# Side-chain changes in a minibinder against a bacterial thioesterase

Target, a bacterial thioesterase: MPKVKIELPDKFIFKTEIPIRISDINYGGHLGNDAVLSIAHEARLRFLKRNGFTELDVDGAGIIMVDAAVQYKAEGFYGDIILVEIAVTDIARAGCDFVYRCTNKNTGTLIAVVKTGIVFFDYNRKKVVSVPEKFKSILNFSTTKTQN

Starting minibinder: GEEEAVAETDSESLEELYEQLKEFRDEAEEIDADDFYELLKEFVELLEDAFPEYIYFNFLELLELIDKDDLETLYEFVDIMKEFMERRMRLFEN

Computed backbone of the complex, before any changes:
Amino acid sequence: MPKVKIELPDKFIFKTEIPIRISDINYGGHLGNDAVLSIAHEARLRFLKRNGFTELDVDGAGIIMVDAAVQYKAEGFYGDIILVEIAVTDIARAGCDFVYRCTNKNTGTLIAVVKTGIVFFDYNRKKVVSVPEKFKSILNFSTTKTQN
Amino acid sequence: GEEEAVAETDSESLEELYEQLKEFRDEAEEIDADDFYELLKEFVELLEDAFPEYIYFNFLELLELIDKDDLETLYEFVDIMKEFMERRMRLFEN
């Protein structure tokens, strides 16, 4: 099976710590592939929340994840804490990518890299819309901040 | 390397499916929006099955939010879908 390669950006604008739960573990005793996407999704929700947004309301538009790519690097286990760092890249008229660097907080081991395609949608007009200006503005002024 | 057959085959197949959508539009003097929507839904469902691992497409969720008779938005959807398919295809190694 050919492998994907996801380039990591120089800077990440958000980080959060997500403990691996037993429900994230597959039959083989390792972090499951679907669990990686679920962990990335949780991190995205926390990033949005820090900036006063939700997936349904980013300055009047919702977010739809239209694709995802995962580069698996190492195993995760129950009891590990995943440090997830987010960057927003490839900003175009109607969408962008989120890049997620997932590392074991205690060992520094790179567990996975995720990239998700994000489109902005106006639920009232039922139309794809441009990346909201308030969303773009946080990308220029974001700093790492303690959440909760 | 240059022998990533799955990636190349999937890219070529996706381009062929996209060309089918364009041909459908070009063949109709008056485009029936419901027919175009159903062809597009079929394409999106095939796209979700095109890559069994590591790449996951989820365009059906977006498509189901668009009014079936809104051809302008459906055409924009196709352009956006092509853009993201191209982004993902660039991620495959040699």
């Amino acid at each position: 099976m050919p492998k994907v390669k996801i380039e990591l950006p120089d800077k990440f604008i958000f980080k959060t710590e997500i403990p691996i739960r037993i429900s994230d573990i597959n039959y083989g005793g390792h972090l499951g592939n679907d669990a990686v996407l679920s962990i990335a999704h949780e991190a995205r929700l926390r990033f949005l929340k820090r900036n006063g947004f939700t997936e349904l309301d980013v300055d009047g538009a919702g977010i739809i994840m239209v694709d995802a790519a995962v580069q698996y690097k190492a195993e995760g286990f129950y009891g590990d804490i995943i440090l997830v760092e987010i960057a927003v890249t490839d900003i175009a008229r109607a969408g962008c990518d989120f890049v997620y660097r997932c590392t074991n907080k205690n060992t520094g081991t790179l567990i996975a890299v995720v990239k998700t395609g994000i489109v902005f949608f106006d639920y009232n007009r039922k139309k794809v819309v441009s990346v909201p200006e308030k969303f773009k503005s946080i990308l220029n002024f974001s700093t790492t901040k303690t959440q909760n | 390397g240059e022998e990533e057959a799955v990636a190349e085959t999937d890219s070529e197949s996706l381009e062929e499916l996209y060309e089918q959508l364009k041909e459908f539009r070009d063949e109709a003097e008056e485009i029936d929006a419901d027919d175009f929507y159903e062809l597009l839904k079929e394409f999106v469902e095939l796209l979700e099955d095109a890559f069994p691992e590591y790449i996951y497409f989820n365009f059906l969720e977006l498509l189901e939010l668009i009014d079936k008779d809104d051809l302008e938005t459906l055409y924009e959807f196709v352009d956006i879908m092509k853009e993201f398919m191209e982004r993902r295809m660039r991620l495959f190694e040699n």

All structures and changes in binding were computed, and none was checked by experiment.

## Y56T + E61G

The Y56T + E61G candidate was predicted to be affinity-neutral. In the binder's strand, Thr56 lost the tyrosine's packing against target Leu37 and Ala68 but kept the backbone hydrogen bond to Ala68. In helix 3, Gly61 gave up contact with target Ile64. Both original side chains appeared dispensable here, and the starting design remained the current lead.

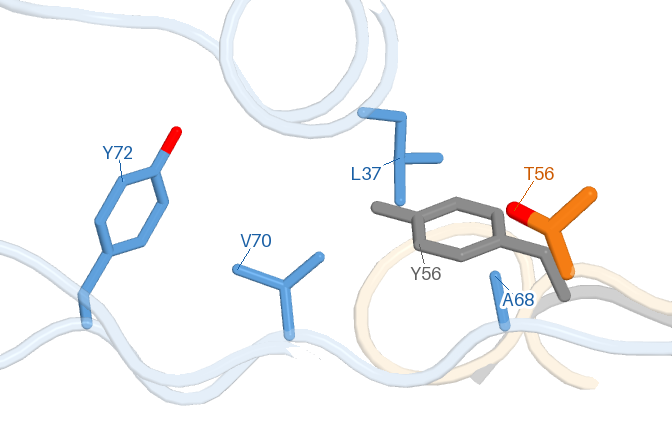
Y56T near target Leu37, Ala68, Val70 and Tyr72, with the old side chain gray, the new one orange and target residues blue. Each close-up shows one of several predicted models, with close polar atoms joined by dashes; the text counts only contacts that most of the models share.

## L65K

The L65K candidate bound more strongly in the prediction and became the current lead. Like the leucine, Lys65 in helix 3 lay against target Ile64, Phe121 and Tyr123, and binder Leu62 now also reached target Val119. Lysine's hydrocarbon stem may have preserved the packing while its charged tip faced solvent.

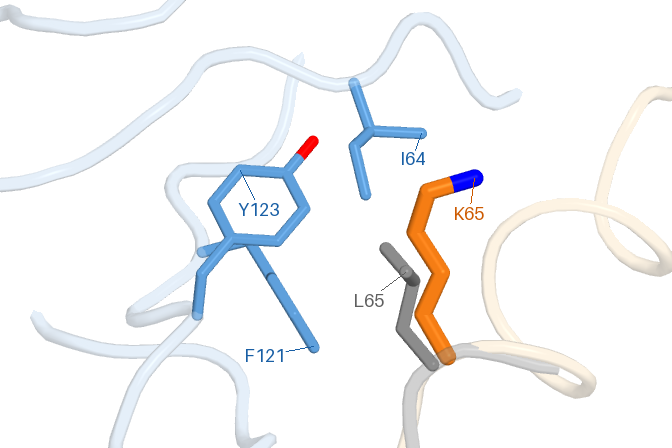
L65K beside target Ile64, Phe121 and Tyr123.

## N58V

Following N58V, modelled binding was essentially unaltered, and the change was not kept. This binder loop residue exchanged a hydrogen bond to the backbone of target Met65 for nonpolar contact with that residue. Its backbone bond to target Val66 survived and may have mattered more than the side chain.

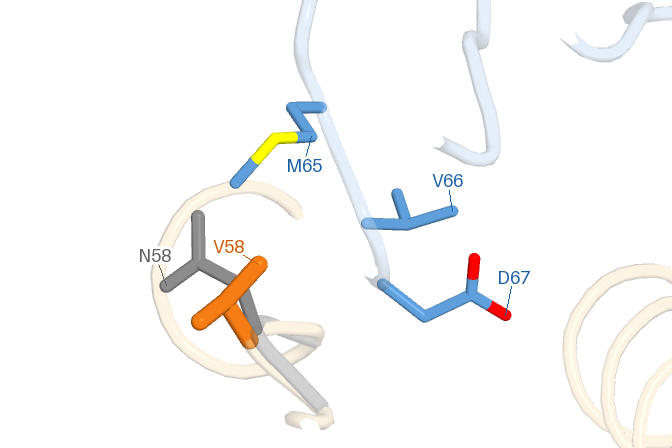
N58V beside target Met65, Val66 and Asp67.

## F59M + E61I

F59M + E61I was a predicted setback. In binder helix 3, Met59 still met target Val66, whereas Ile61 only grazed target Ile64 and Met65. Losing the rigid aromatic ring or introducing a branched residue could have loosened the fit, but the effects were not separated.

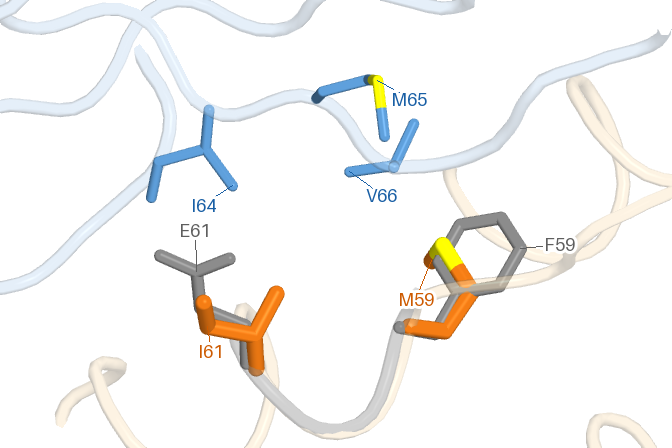
F59M and E61I near target Ile64, Met65 and Val66.

## Y54E

Y54E was computed to reduce affinity. Binder Tyr54, in the loop before the strand, had rested against target Val4 and formed a backbone hydrogen bond with target Val70. Glu54 maintained neither interaction, suggesting that a carboxylate suited this nonpolar spot poorly.

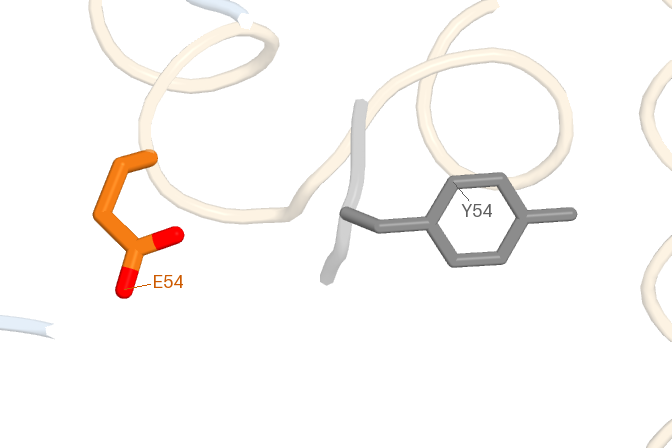
Y54E, with the old binder overlaid on the new pose and no target residue near enough to draw.

## F84T

The F84T candidate was predicted to bind far less strongly than the current lead. Phe84 in binder helix 4 had covered target Val66, Gly117 and Val119, whereas threonine reached Val66 and Asp67. The binder repositioned, and its Tyr54 lost the bond to target Val70. A small polar residue probably could not fill the space that glycine left on the target surface.

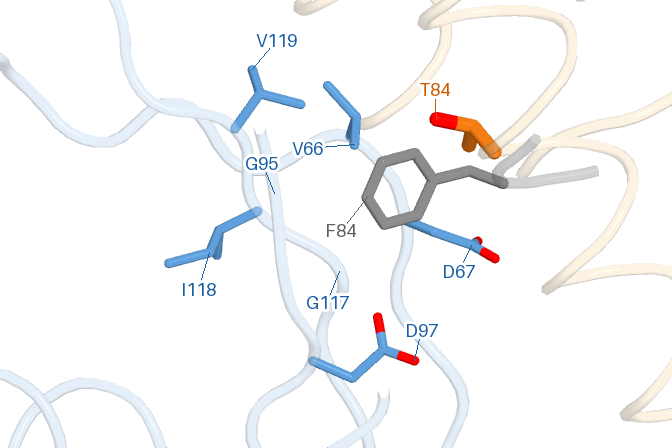
F84T with target Val66, Asp67, Gly95, Asp97, Gly117, Ile118 and Val119.

## I66W + E83M

After I66W + E83M, predicted binding fell sharply. In the binder loop after helix 3, Trp66 extended beyond the isoleucine's partner, target Phe121, to Lys127 and Val128. Met83 in helix 4 only brushed target Ala92 and Val119. The binder again moved and lost its bond to target Val70. Tryptophan's bulk may have displaced it, although neither change was tested alone.

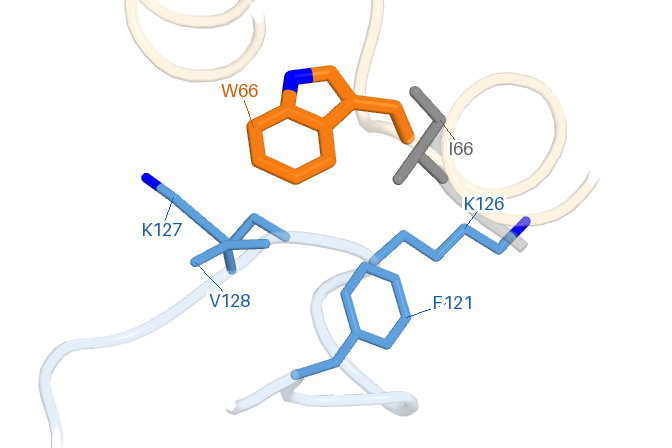
I66W beside target Phe121, Lys126, Lys127 and Val128.

## Y54V + E76D

Y54V + E76D was likely a wash in the prediction and was not retained. Binder Val54 lost contact with target Val4 but, unlike glutamate, preserved the backbone bond to Val70. In helix 4, Asp76 formed a salt bridge with target Arg93, where Glu76 had only skimmed Lys127 and Val128. The aromatic ring at position 54 seemed nonessential, unless that bridge offset its loss.

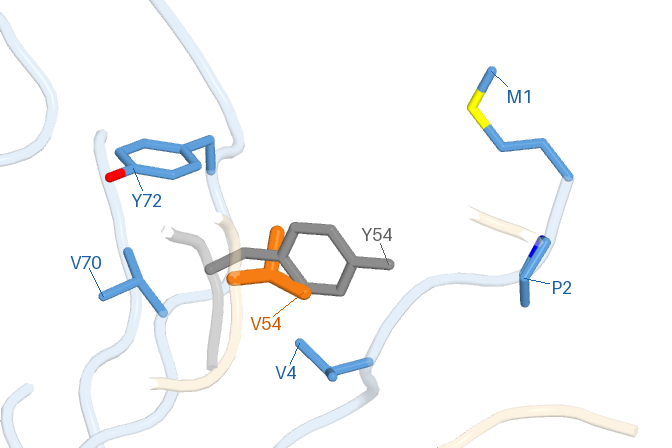
Y54V near target Met1, Pro2, Val4, Val70 and Tyr72.

## L62F + F84M

L62F + F84M lowered the computed affinity. Phe62 in binder helix 3 added target Ile64 to the leucine's partners, Val66, Val119, Phe121 and Val128. Binder Met84 kept target Val66 and Gly117 but lost Val119. Together with F84T, this suggested a preference for a ring at position 84, though Phe62 may also have contributed.

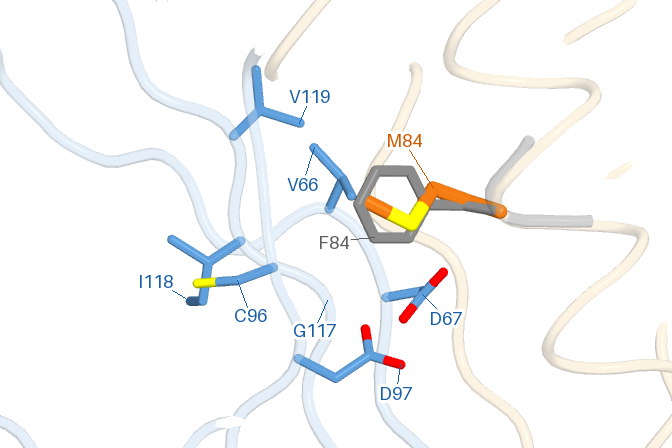
F84M with target Val66, Asp67, Cys96, Asp97, Gly117, Ile118 and Val119.

## E45K + E83D

The E45K + E83D candidate was predicted to bind more strongly and became the current lead, retaining L65K. Binder position 45, in helix 2, had no persistent target contact before or after, and Asp83 lost the glutamate's marginal contact with target Ala92. The contacts did not explain the gain, and neither change could be credited alone.

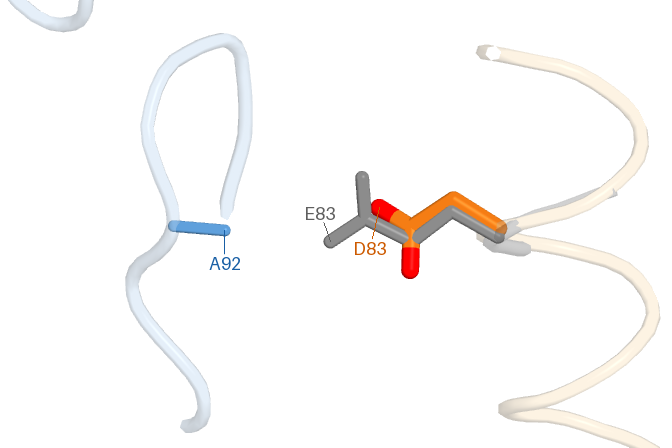
E83D near target Ala92.

## I66V

Following I66V, modelled binding was reduced. Binder Ile66 had sat against target Phe121, whereas the shorter valine made only glancing contact with Phe121 and Lys126. The salt bridge from binder Glu76 to target Arg93 also disappeared. Taken with the tryptophan candidate, this hinted at a narrow size preference.

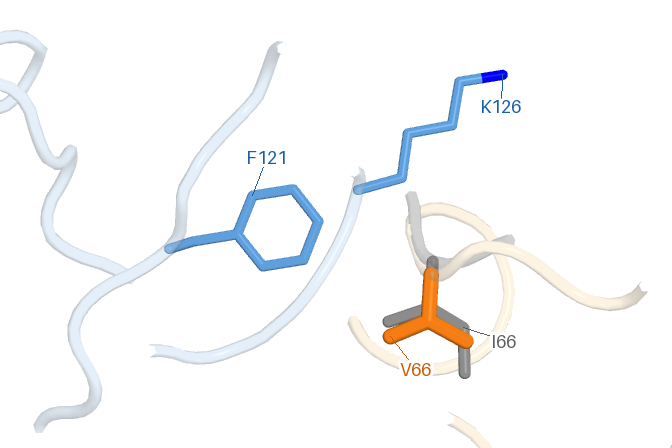
I66V beside target Phe121 and Lys126.

## Y56T + E76D

Y56T + E76D was expected to be a setback. Binder Thr56 kept the backbone bond to target Ala68 but lost the tyrosine's contact, now with target Met65. Binder Asp76 preserved the bridge to target Arg93. Elsewhere, binder Glu61 separated from target Ile64. Both changes had appeared in earlier neutral pairs, so the cost may have depended on context.

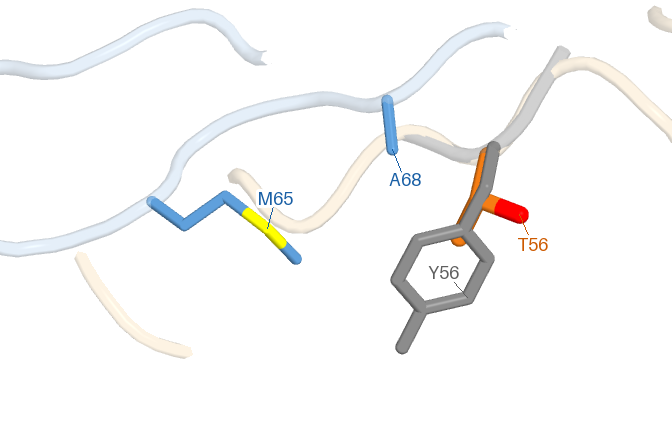
Y56T near target Met65 and Ala68.

## E76D

E76D alone was computed to be affinity-neutral and was not kept. The shorter binder acid still paired with target Arg93, so either length appeared adequate. The preceding loss therefore pointed to Thr56 or to the combination.

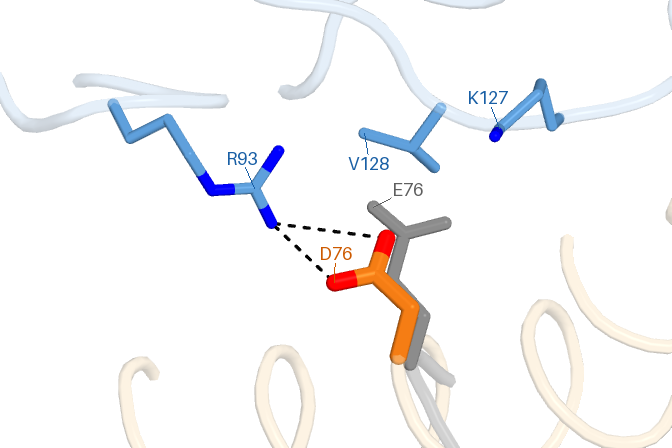
E76D with target Arg93, Lys127 and Val128.

## V6L

The V6L candidate bound less strongly than the current lead in the prediction. Val6 in binder helix 1 had touched target Lys3, but leucine made no lasting contact. Binder Asp67 also traded its backbone bond with target Lys126 for a salt bridge, suggesting that the larger residue disturbed the fit more widely.

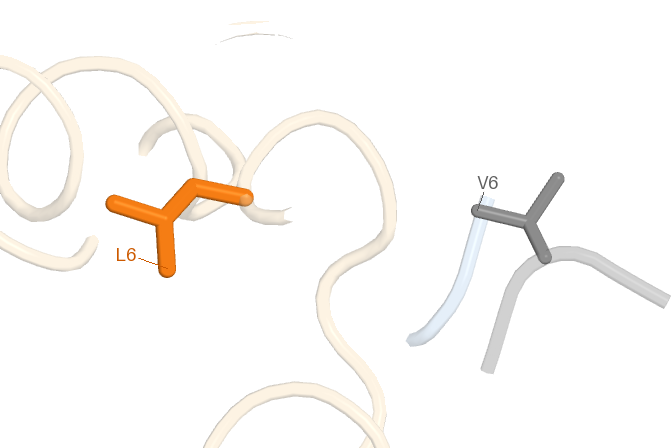
V6L, with the old binder overlaid on the new pose and no target residue within drawing range.

## A33P + Y56S

After A33P + Y56S, predicted binding was about the same, and neither change was kept. Position 33 in binder helix 2 stayed clear of the target. Binder Ser56 lost target Met65 but retained the backbone bond to Ala68, while binder Asp67 and Asp70 gained salt bridges to target Lys126 and Lys127. These may have compensated for the lost packing.

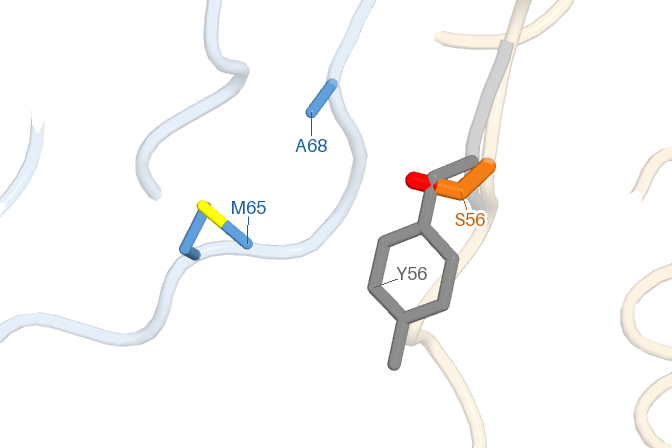
Y56S near target Met65 and Ala68.

## Final design and target preferences

The best design overall carried E45K + L65K + E83D and was predicted to bind more strongly than the start, with a confidently modelled interface.

Final minibinder: GEEEAVAETDSESLEELYEQLKEFRDEAEEIDADDFYELLKEFVKLLEDAFPEYIYFNFLELLEKIDKDDLETLYEFVDIMKDFMERRMRLFEN

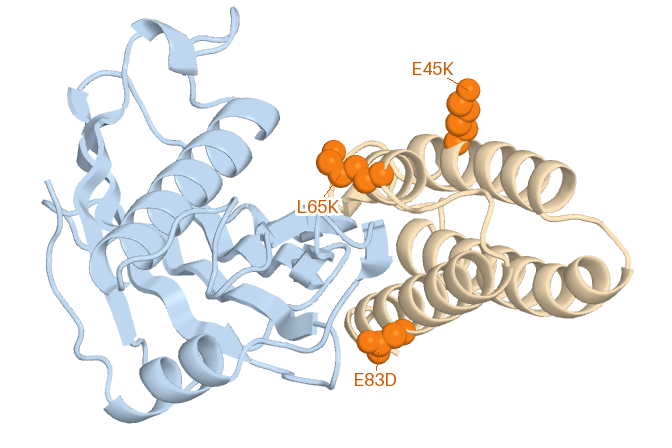
The final complex, with the target pale blue, the binder pale orange and side chains differing from the start as orange spheres.

The predictions favored backbone pairing of binder positions 54, 56 and 58 with target Val70, Ala68 and Val66. Valine was tolerated at 58 and, in a paired change, at 54. Small residues at 56 gave mixed results, leaving tyrosine the safer choice.

Alongside this pairing, the target's nonpolar surface was best matched by binder Phe84 over Val66, Gly117 and Val119, and Ile66 against Phe121, with Phe59 and Leu62 retained nearby. Lysine was preferred to leucine at binder position 65, and either acid at 76 served target Arg93. Binder Lys45 and Asp83 were favored as a pair despite lying off the interface. Binder Arg87 and Arg88, which bridged to target Asp97, and Leu91, against target Val4 and Ile6, were never varied.

The predictions argued against glutamate at binder position 54, leucine at 6, shortening or greatly enlarging Ile66, and especially replacing Phe84 with a small polar residue.